Interviewer: The target is an aminomethyltransferase C-terminal domain-containing protein from Gammaproteobacteria, and the binder is an antibody Fv.

Target sequence: MARKQTRKLVGFKLDAKSARPLEGHIVLSSSTQADCAITGNVTSCEYSSTLGANIGMAFVGIEQHDVGTKFPIRVDHGEVVMAEVVNLPFYDADNARQEVL

Starting design: VH: QVQLKQSGPGLVQPSQSLSITCTVSGFSLTKYIVHWVRQSPGKGLEWLGLIVSRGQTEYSPAFISRLSISEDNSKSQVFFKMNSLQADDTAIYFCARSNHRINALVMDYWGQGTSVTVSS VL: DIVMTQSQKFMSTTVGDRVSITCKASQNINNYLAWYQQKPGQSPKLLIYSASNRATGVPDRFTGSGSGTDFTLTISNMQSEDLADYFCQQAYSGSNPTFGGGTKLEIK

Co-folded model of the target and the binder:
């Protein structure tokens, strides 16, 4: 492929009850389409006890990078979990503070 | 102590390539993001790109056609290469670290800079 | 790209004064703003992140404030070592980092 930026590094959060992504788990273009594309990968993820959520970073596709966009991650055993793009450190308006891990 | 030390040429002829090595100490390249930023009188500070674990990169759209960032983790080195330099590429080039625990785009430690002049 | 504007390129001041440097973003960036200090011949040094958090070792006379689009770096009790260029930078996830044009503090 010609050298064009097709992916962007973003922060993400996902529910603590979801299976936790690991570095290398892939980002998909769709959670439901059989022929969906690989659009990125997780670079880090860990649990935040302050937020009660898993937070991490991932490369995502250009169409997936806006804050608030939800995107699917394929984790172990073919399971797909849904993450949401956030700024890191995560801004929690209800708590008016930022987590620094 | 966290340090980023830069080496590379200070004078480059037009159409040639610029290569700068950023040698880091006090932190692991596998856990931190390294950015490249340049500073010129006409355009101020400009972000050029980043490299993150396992050599994954993101480049500014303005520079992606001629910029390559790579690393050798065993030597704690990040390599910057930019092709086809012209006079308006004259600037001070910096490598800088960020930590996603603070913010992935906030650069908490900077190299000393490499002053690059593109002669006519 | 998000445009960061520092409308004052130069500010004259004296030791002991209170100085405020402003920065405006072209769109809402919440509190994802950093301030850097750069002395002549040196690289930038991080002062403030997340609009108001001081980086390690930064004196408490440096205060960051603002959110959304309008941000201020305030230096109380100005010292001679504070004479430098000051840059704001947006750090909003999903966009390329962009910097303000800088504000140079000078002695009267």
């Amino acid at each position: 492929m010609a050298r064009k930026q097709t992916r962007k590094l973003v922060g993400f959060k996902l529910d603590a009850k979801s299976a936790r992504p690991l570095e290398g788990h892939i980002v998909l273009s769709s959670s439901t389409q059989a022929d969906c594309a690989i659009t990125g990968n997780v670079t880090s993820c860990e649990y935040s006890s302050t937020l009660g959520a898993n937070i991490g970073m991932a490369f995502v596709g250009i169409e997936q990078h806006d804050v608030g966009t939800k995107f699917p991650i394929r984790v172990d055993h073919g399971e797909v979990v849904m993450a949401e793009v956030v700024n890191l450190p995560f801004y929690d308006a209800d708590n008016a503070r930022q987590e620094v891990l | 102590q966290v340090q980023l030390k830069q080496s590379g040429p200070g004078l480059v002829q037009p159409s040639q390539s610029l290569s700068i090595t950023c040698t880091v100490s006090g932190f692991s390249l596998t856990k931190y993001i390294v950015h490249w930023v340049r500073q010129s009188p006409g355009k101020g500070l400009e972000w050029l790109g980043l490299i993150v674990s396992r050599g994954q990169t993101e480049y500014s759209p303005a520079f992606i056609s001629r910029l390559s960032i790579s690393e050798d983790n065993s030597k704690s080195q990040v390599f910057f290469k930019m092709n086809s330099l012209q006079a308006d590429d004259t600037a001070i080039y910096f490598c800088a670290r960020s930590n996603h625990r603070i913010n992935a785009l906030v650069m908490d430690y900077w190299g000393q800079g490499t002053s690059v002049t593109v002669s006519s | 790209d998000i445009v960061m504007t520092q409308s004052q390129k130069f500010m004259s001041t004296t030791v002991g004064d209170r100085v405020s440097i402003t920065c405006k973003a072209s769109q809402n960036i919440n509190n994802y703003l950093a301030w850097y200090q750069q002395k002549p011949g040196q690289s930038p040094k991080l002062l403030i992140y997340s609009a108001s958090n001081r980086a390690t070792g930064v004196p408490d006379r440096f205060t960051g404030s603002g959110s959304g689009t309008d941000f201020t770096l305030t230096i109380s009790n100005m010292q001679s070592e504070d004479l430098a260029d000051y840059f704001c930078q947006q750090a909003y996830s999903g966009s390329n980092p962009t910097f303000g044009g800088g504000t140079k503090l000078e002695i009267k």

Where is the site?

Designer: It spans strands bearing Leu9, Met57 and Phe59, and neighbouring loops, including Val86 to Asp92. Target residues have no prefix; H: and L: mark the binder's heavy and light chains, each numbered sequentially. Every structure and effect on binding here is a computed judgement from a model of the interface, not a measurement.

Interviewer: What happens with serine in place of H:Tyr59, and phenylalanine in place of both H:Arg101 and L:Tyr92?

Designer: That mutant is predicted to bind more weakly than the start. Originally, H:Arg101 forms a salt bridge with Glu46, H:Tyr59 rests against Arg3, and L:Tyr92 meets Val67 and Asn87. Phenylalanine cannot keep that bridge, but the mutant has no reliable pose, so the cause is uncertain.

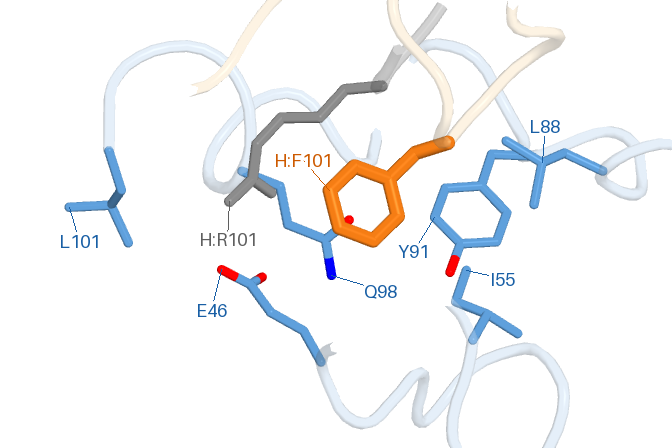
Phenylalanine (orange, new) in place of H:Arg101 (gray, old), with target residues including Glu46 and Leu101 in blue. Each close-up shows one of several predicted models, with close polar atoms joined by dashes; the text goes by what most predictions agree on, which may be fewer bonds.

Interviewer: And serine in place of L:Gly94, with tryptophan in place of L:Ser95?

Designer: Expected affinity falls, so the start stands. The glycine's backbone hydrogen-bonds to His65, while L:Ser95 grazes Lys8. Added bulk may disturb this loop, though no dependable pose shows it.

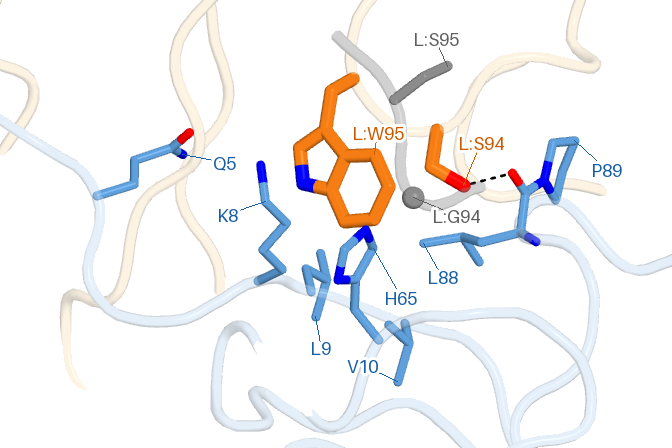
Serine at L:94 and tryptophan at L:95, near Lys8 and His65.

Interviewer: What about valine in place of H:Asn103 and isoleucine in place of H:Val106?

Designer: Together they are expected to enhance affinity, and both are kept. The pose shifts, and H:103 trades a hydrogen bond to the Leu88 backbone for nonpolar contact with Gly11 and Leu88. H:106, previously without a steady partner, reaches Phe90. Covering this hydrophobic patch plausibly helps.

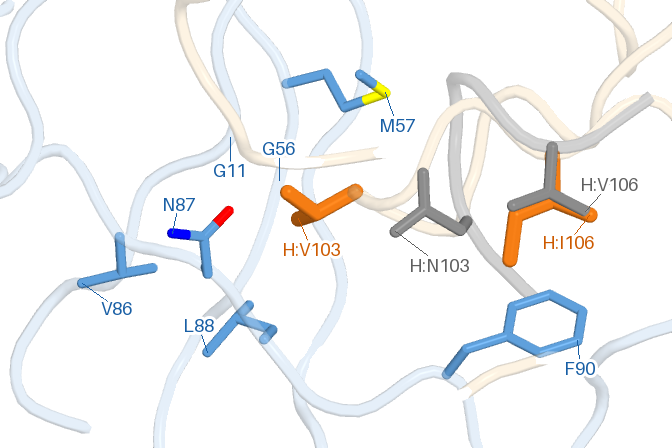
Valine at H:103 and isoleucine at H:106 near Gly11, Leu88 and Phe90, with the old binder laid onto the new pose.

Interviewer: From there, glutamine in place of H:Tyr59 and tyrosine in place of L:Gly94?

Designer: Predicted binding is weaker than for the best design so far, so neither stays. Glutamine keeps the backbone bond to Gln5 but loses the ring's contact with Arg3. The new tyrosine reaches Val10 and Val86, yet the pose shifts and neighbouring L:Ser93 loses its bond to Gly11.

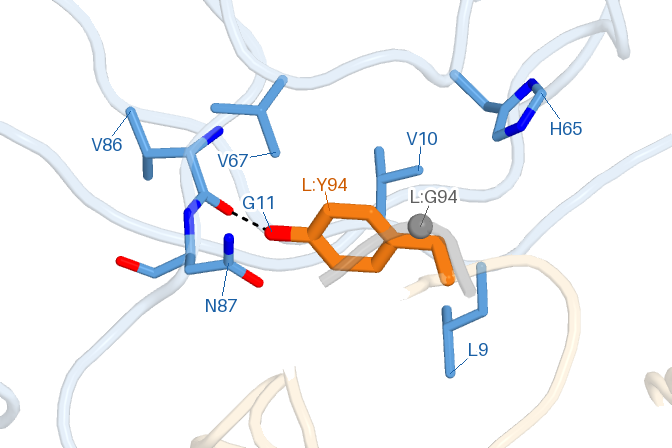
Tyrosine in place of L:Gly94, near Val10 and Val86.

Interviewer: Suppose we have tryptophan in place of H:Tyr59, valine in place of H:Asn99 and glutamate in place of L:Tyr49?

Designer: Expected affinity is about the same, and none is adopted. Tryptophan preserves the Arg3 contact, and glutamate meets Phe90 as the tyrosine does. Valine has no steady partner. In the shifted pose, H:His100 leaves Thr43 while H:Val52 reaches it, so gains may offset losses.

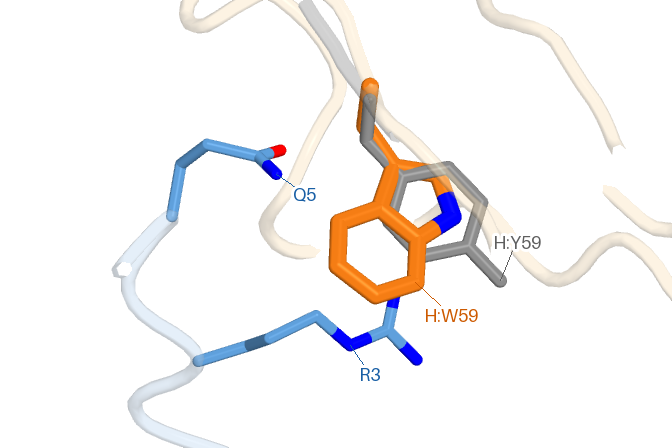
Tryptophan in place of H:Tyr59, beside Arg3 and Gln5.

Interviewer: How about arginine in place of H:Lys31 and glutamine in place of H:Glu58?

Designer: This mutant is predicted to bind more tightly and becomes the best design so far. Glutamine gives up the salt bridge to Lys8 but still lies against it and hydrogen-bonds to the Leu9 backbone. Arginine only brushes Glu99. New contacts elsewhere, with Thr43 and Ser44, may contribute, but the explanation is unclear.

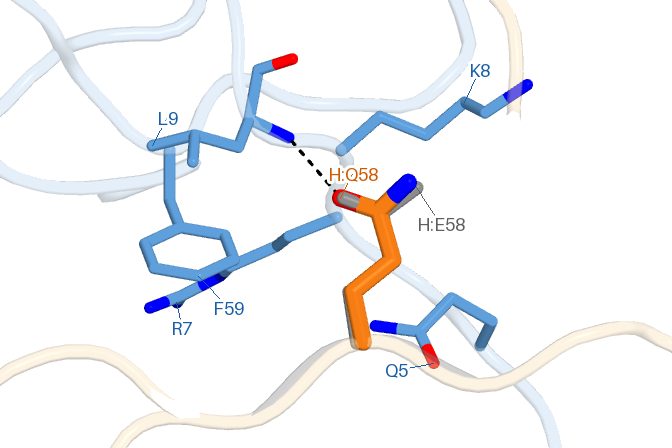
Glutamine in place of H:Glu58, with Gln5, Lys8 and Leu9.

Interviewer: Then arginine in place of H:His100, asparagine in place of H:Val103 and phenylalanine in place of H:Leu105?

Designer: They are expected to reduce affinity and are dropped. Histidine hydrogen-bonds to Thr43 and nestles against Ser44 and Met57, whereas the longer arginine only skims the surface. Asparagine regains its Leu88 bond, and phenylalanine hardly reaches Leu9. Losing the histidine's fit is one plausible cost.

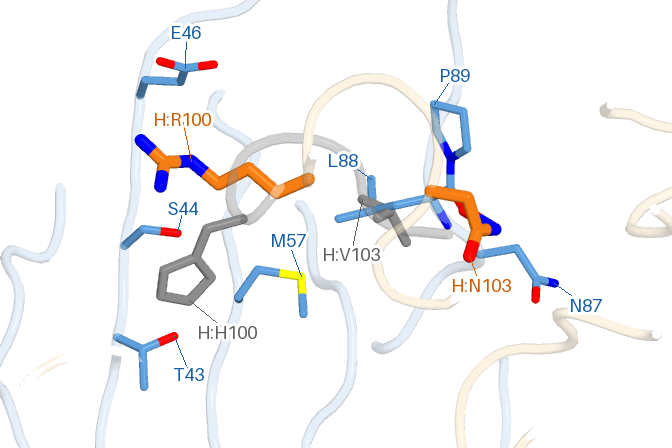
Arginine at H:100 and asparagine at H:103, with Thr43, Met57 and Leu88.

Interviewer: What of aspartate in place of H:Arg54, tyrosine in place of H:His100 and leucine in place of L:Gly94?

Designer: Weaker binding is predicted, so these are set aside. Aspartate bonds to Asn41 but forfeits the salt bridge to Glu23, whose charge it shares. Tyrosine contacts Thr43 without histidine's hydrogen bond. Leucine meets Val10 and Pro89, but glycine's backbone bond to Lys8 disappears as the pose shifts. Any of these could matter.

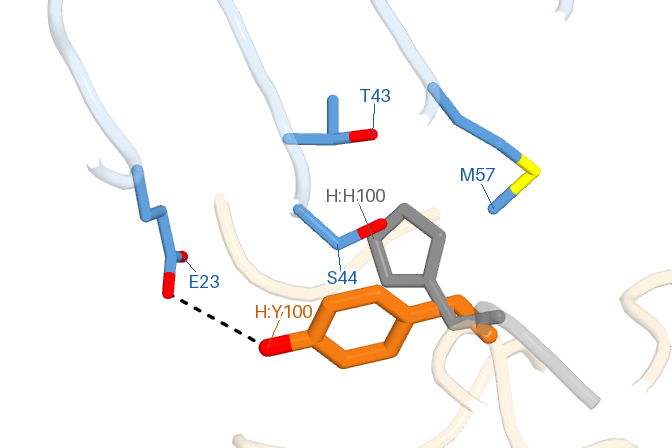
Tyrosine in place of H:His100, near Thr43 and Ser44.

Interviewer: And proline in place of H:Ile102?

Designer: On its own, it is expected to enhance affinity, and it carries forward. Isoleucine merely grazes Met57; proline settles against Glu46, Ile55, Gly56 and Leu88. The pose shifts, and H:Ala104 gains a backbone hydrogen bond with Pro89. Proline restricts the backbone, which may hold this loop in a complementary shape.

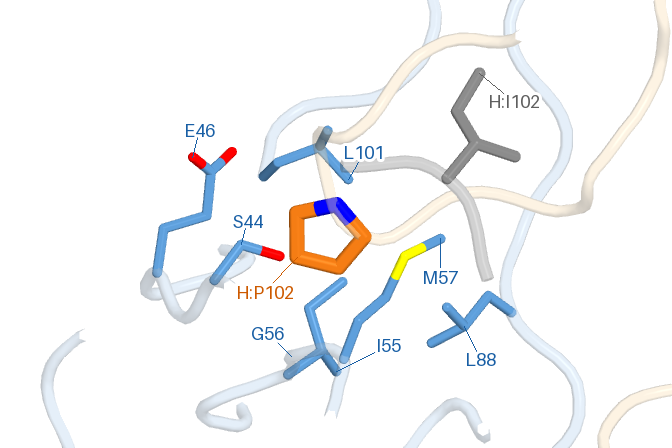
Proline in place of H:Ile102, with Glu46, Ile55, Gly56 and Leu88.

Interviewer: What follows from lysine in place of H:Arg54, valine in place of H:Asn99 and methionine in place of H:Pro102?

Designer: Predicted affinity hardly moves, so the proline design stays. Lysine touches Glu23 without the salt bridge, valine finds Leu101, and methionine still covers Ile55 and Gly56. Added nonpolar contact may compensate for the hydrogen bonds H:His100 loses.

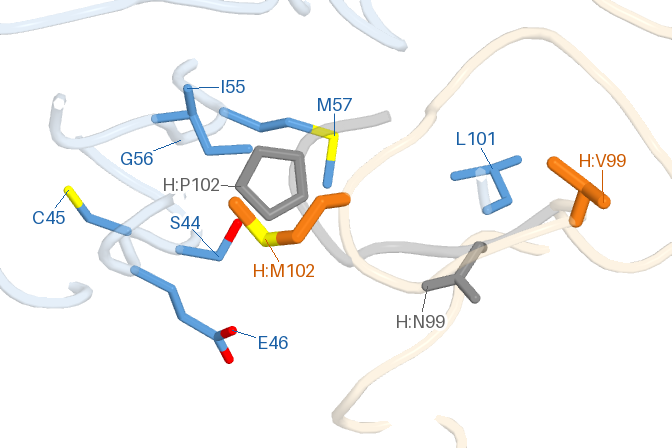
Methionine at H:102 and valine at H:99, with Ile55, Gly56 and Leu101.

Interviewer: And tyrosine in place of H:Leu50, with leucine in place of L:Asn30?

Designer: That mutant is predicted to bind far more weakly and is discarded. Tyrosine presses against Leu9, which H:Leu50 only brushes, while H:Gln58 loses its Leu9 bond and Lys8 contact. The ring may crowd this region, although L:30 also loses a faint contact with Asn87.

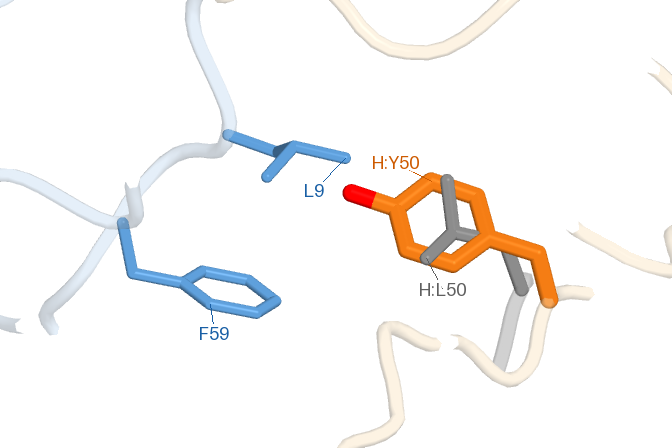
Tyrosine in place of H:Leu50, beside Leu9 and Phe59.

Interviewer: How does asparagine in place of H:Ala104 fare, with valine in place of L:Thr56?

Designer: The pair is expected to reduce affinity and is not kept. Asparagine still meets Phe90 but lacks alanine's backbone bond with Pro89, suggesting a small residue fits better. Valine loses threonine's light touch on Asp92.

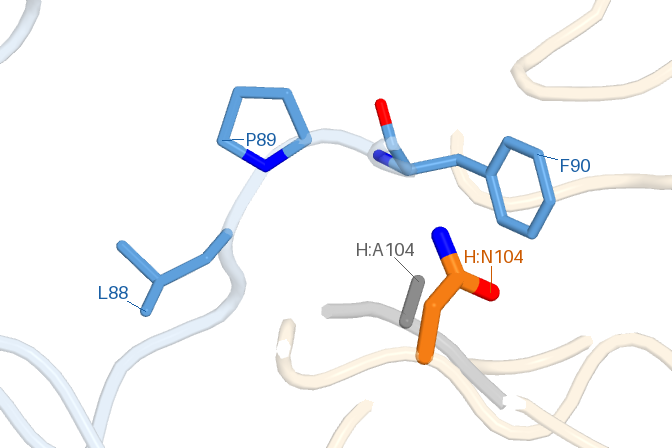
Asparagine in place of H:Ala104, near Pro89 and Phe90.

Interviewer: What about threonine in place of L:Leu33?

Designer: Predicted binding is essentially unchanged, and leucine stays. Either residue scarcely reaches Phe90, so there is probably little to gain or lose.

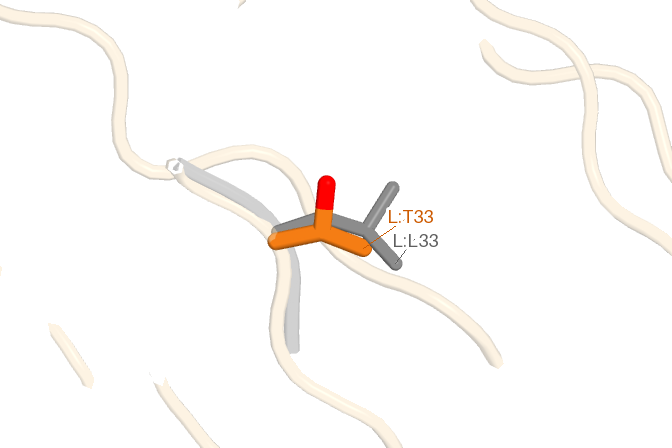
Threonine in place of L:Leu33, with no target residue close enough to draw.

Interviewer: And glutamine in place of H:Asn99, valine in place of H:Leu105 and serine in place of L:Asn96?

Designer: Tighter binding is predicted, making this the best design so far. Where H:Asn99 only skims Met57, the longer glutamine hydrogen-bonds to the Tyr91 backbone and contacts Ala93. The smaller valine and serine shed marginal contacts, while H:Ile33 meets Met57 and H:Leu50 meets Leu9. Glutamine's reach may help, but its effect is not isolated.

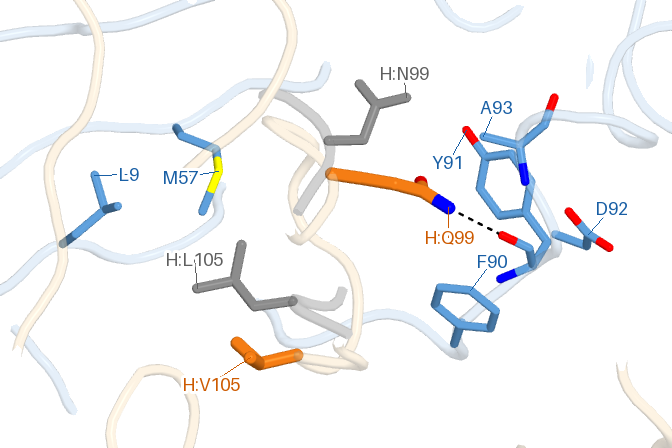
Glutamine at H:99 and valine at H:105, with Met57, Tyr91 and Ala93.

Interviewer: What about glycine in place of H:Arg31, leucine in place of H:Arg54 and serine in place of H:Val103?

Designer: These are expected to reduce affinity sharply, and none stays. Leucine cannot form the Glu23 salt bridge, and small, polar serine gives up valine's close fit against Leu88, Pro89 and Phe90. H:31 has no steady contact either way, so the other replacements are likelier causes.

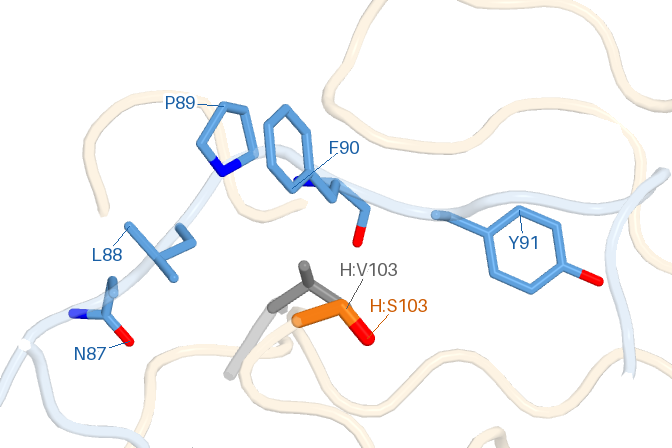
Serine in place of H:Val103, near Leu88, Pro89 and Phe90.

Interviewer: And tyrosine in place of H:Gln56?

Designer: Expected affinity is similar, so glutamine remains. Both touch Phe59, and tyrosine exchanges the hydrogen bond to Asn41 for contact with Asn41 and Thr43, apparently an even trade.

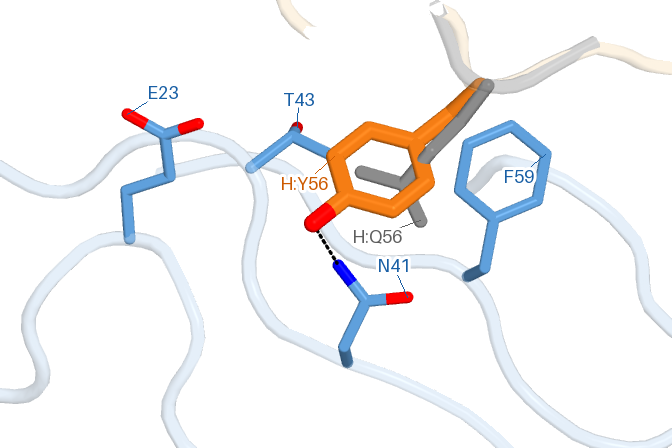
Tyrosine in place of H:Gln56, with Asn41, Thr43 and Phe59.

Interviewer: What happens with leucine in place of H:Arg54 and phenylalanine in place of L:Tyr92?

Designer: The mutant is predicted to bind more weakly and is dropped. Leucine lies against Glu23 without pairing with its charge, and L:92 loses its backbone bond to Asn87. Either loss could be responsible.

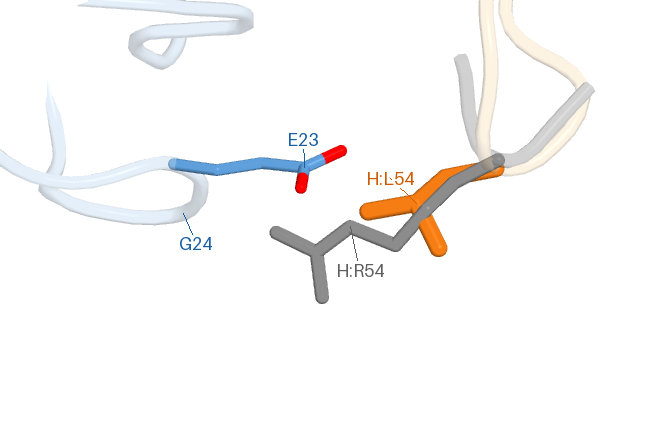
Leucine in place of H:Arg54, beside Glu23 and Gly24.

Interviewer: Which design is best overall?

Designer: The one combining H:Arg31, H:Gln58, H:Gln99, H:Pro102, H:Val103, H:Val105, H:Ile106 and L:Ser96. It is predicted to bind far more tightly than the start, with a confidently modelled interface.

Its sequence: VH: QVQLKQSGPGLVQPSQSLSITCTVSGFSLTRYIVHWVRQSPGKGLEWLGLIVSRGQTQYSPAFISRLSISEDNSKSQVFFKMNSLQADDTAIYFCARSQHRPVAVIMDYWGQGTSVTVSS VL: DIVMTQSQKFMSTTVGDRVSITCKASQNINNYLAWYQQKPGQSPKLLIYSASNRATGVPDRFTGSGSGTDFTLTISNMQSEDLADYFCQQAYSGSSPTFGGGTKLEIK

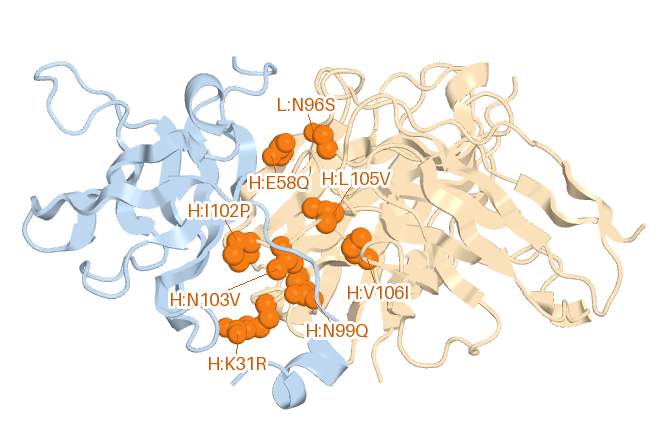
The whole final complex, with the target pale blue, the binder pale orange and side chains that differ from the start as orange spheres.

Interviewer: So what does this target want from a binder?

Designer: The predictions favor a heavy-chain CDR3 that fits nonpolar side chains against Ile55, Leu88 and Phe90: proline at H:102, valine at H:103 and isoleucine at H:106, with a small alanine at H:104. Only proline's benefit is isolated, and methionine is tolerated there in one combination.

Around that patch, they favor hydrogen bonds from H:Gln99 to the Tyr91 backbone, H:His100 to Thr43 and H:Gln58 to the Leu9 backbone. Positive residues at H:54 and H:101 suit Glu23 and Glu46, and an aromatic ring at H:59 suits Arg3.

They argue against bulk at H:50 or L:94, polar residues at H:103, arginine or tyrosine at H:100, and neutral or acidic residues at H:54. Those cautions are inferences, since each comes from mutants with several replacements.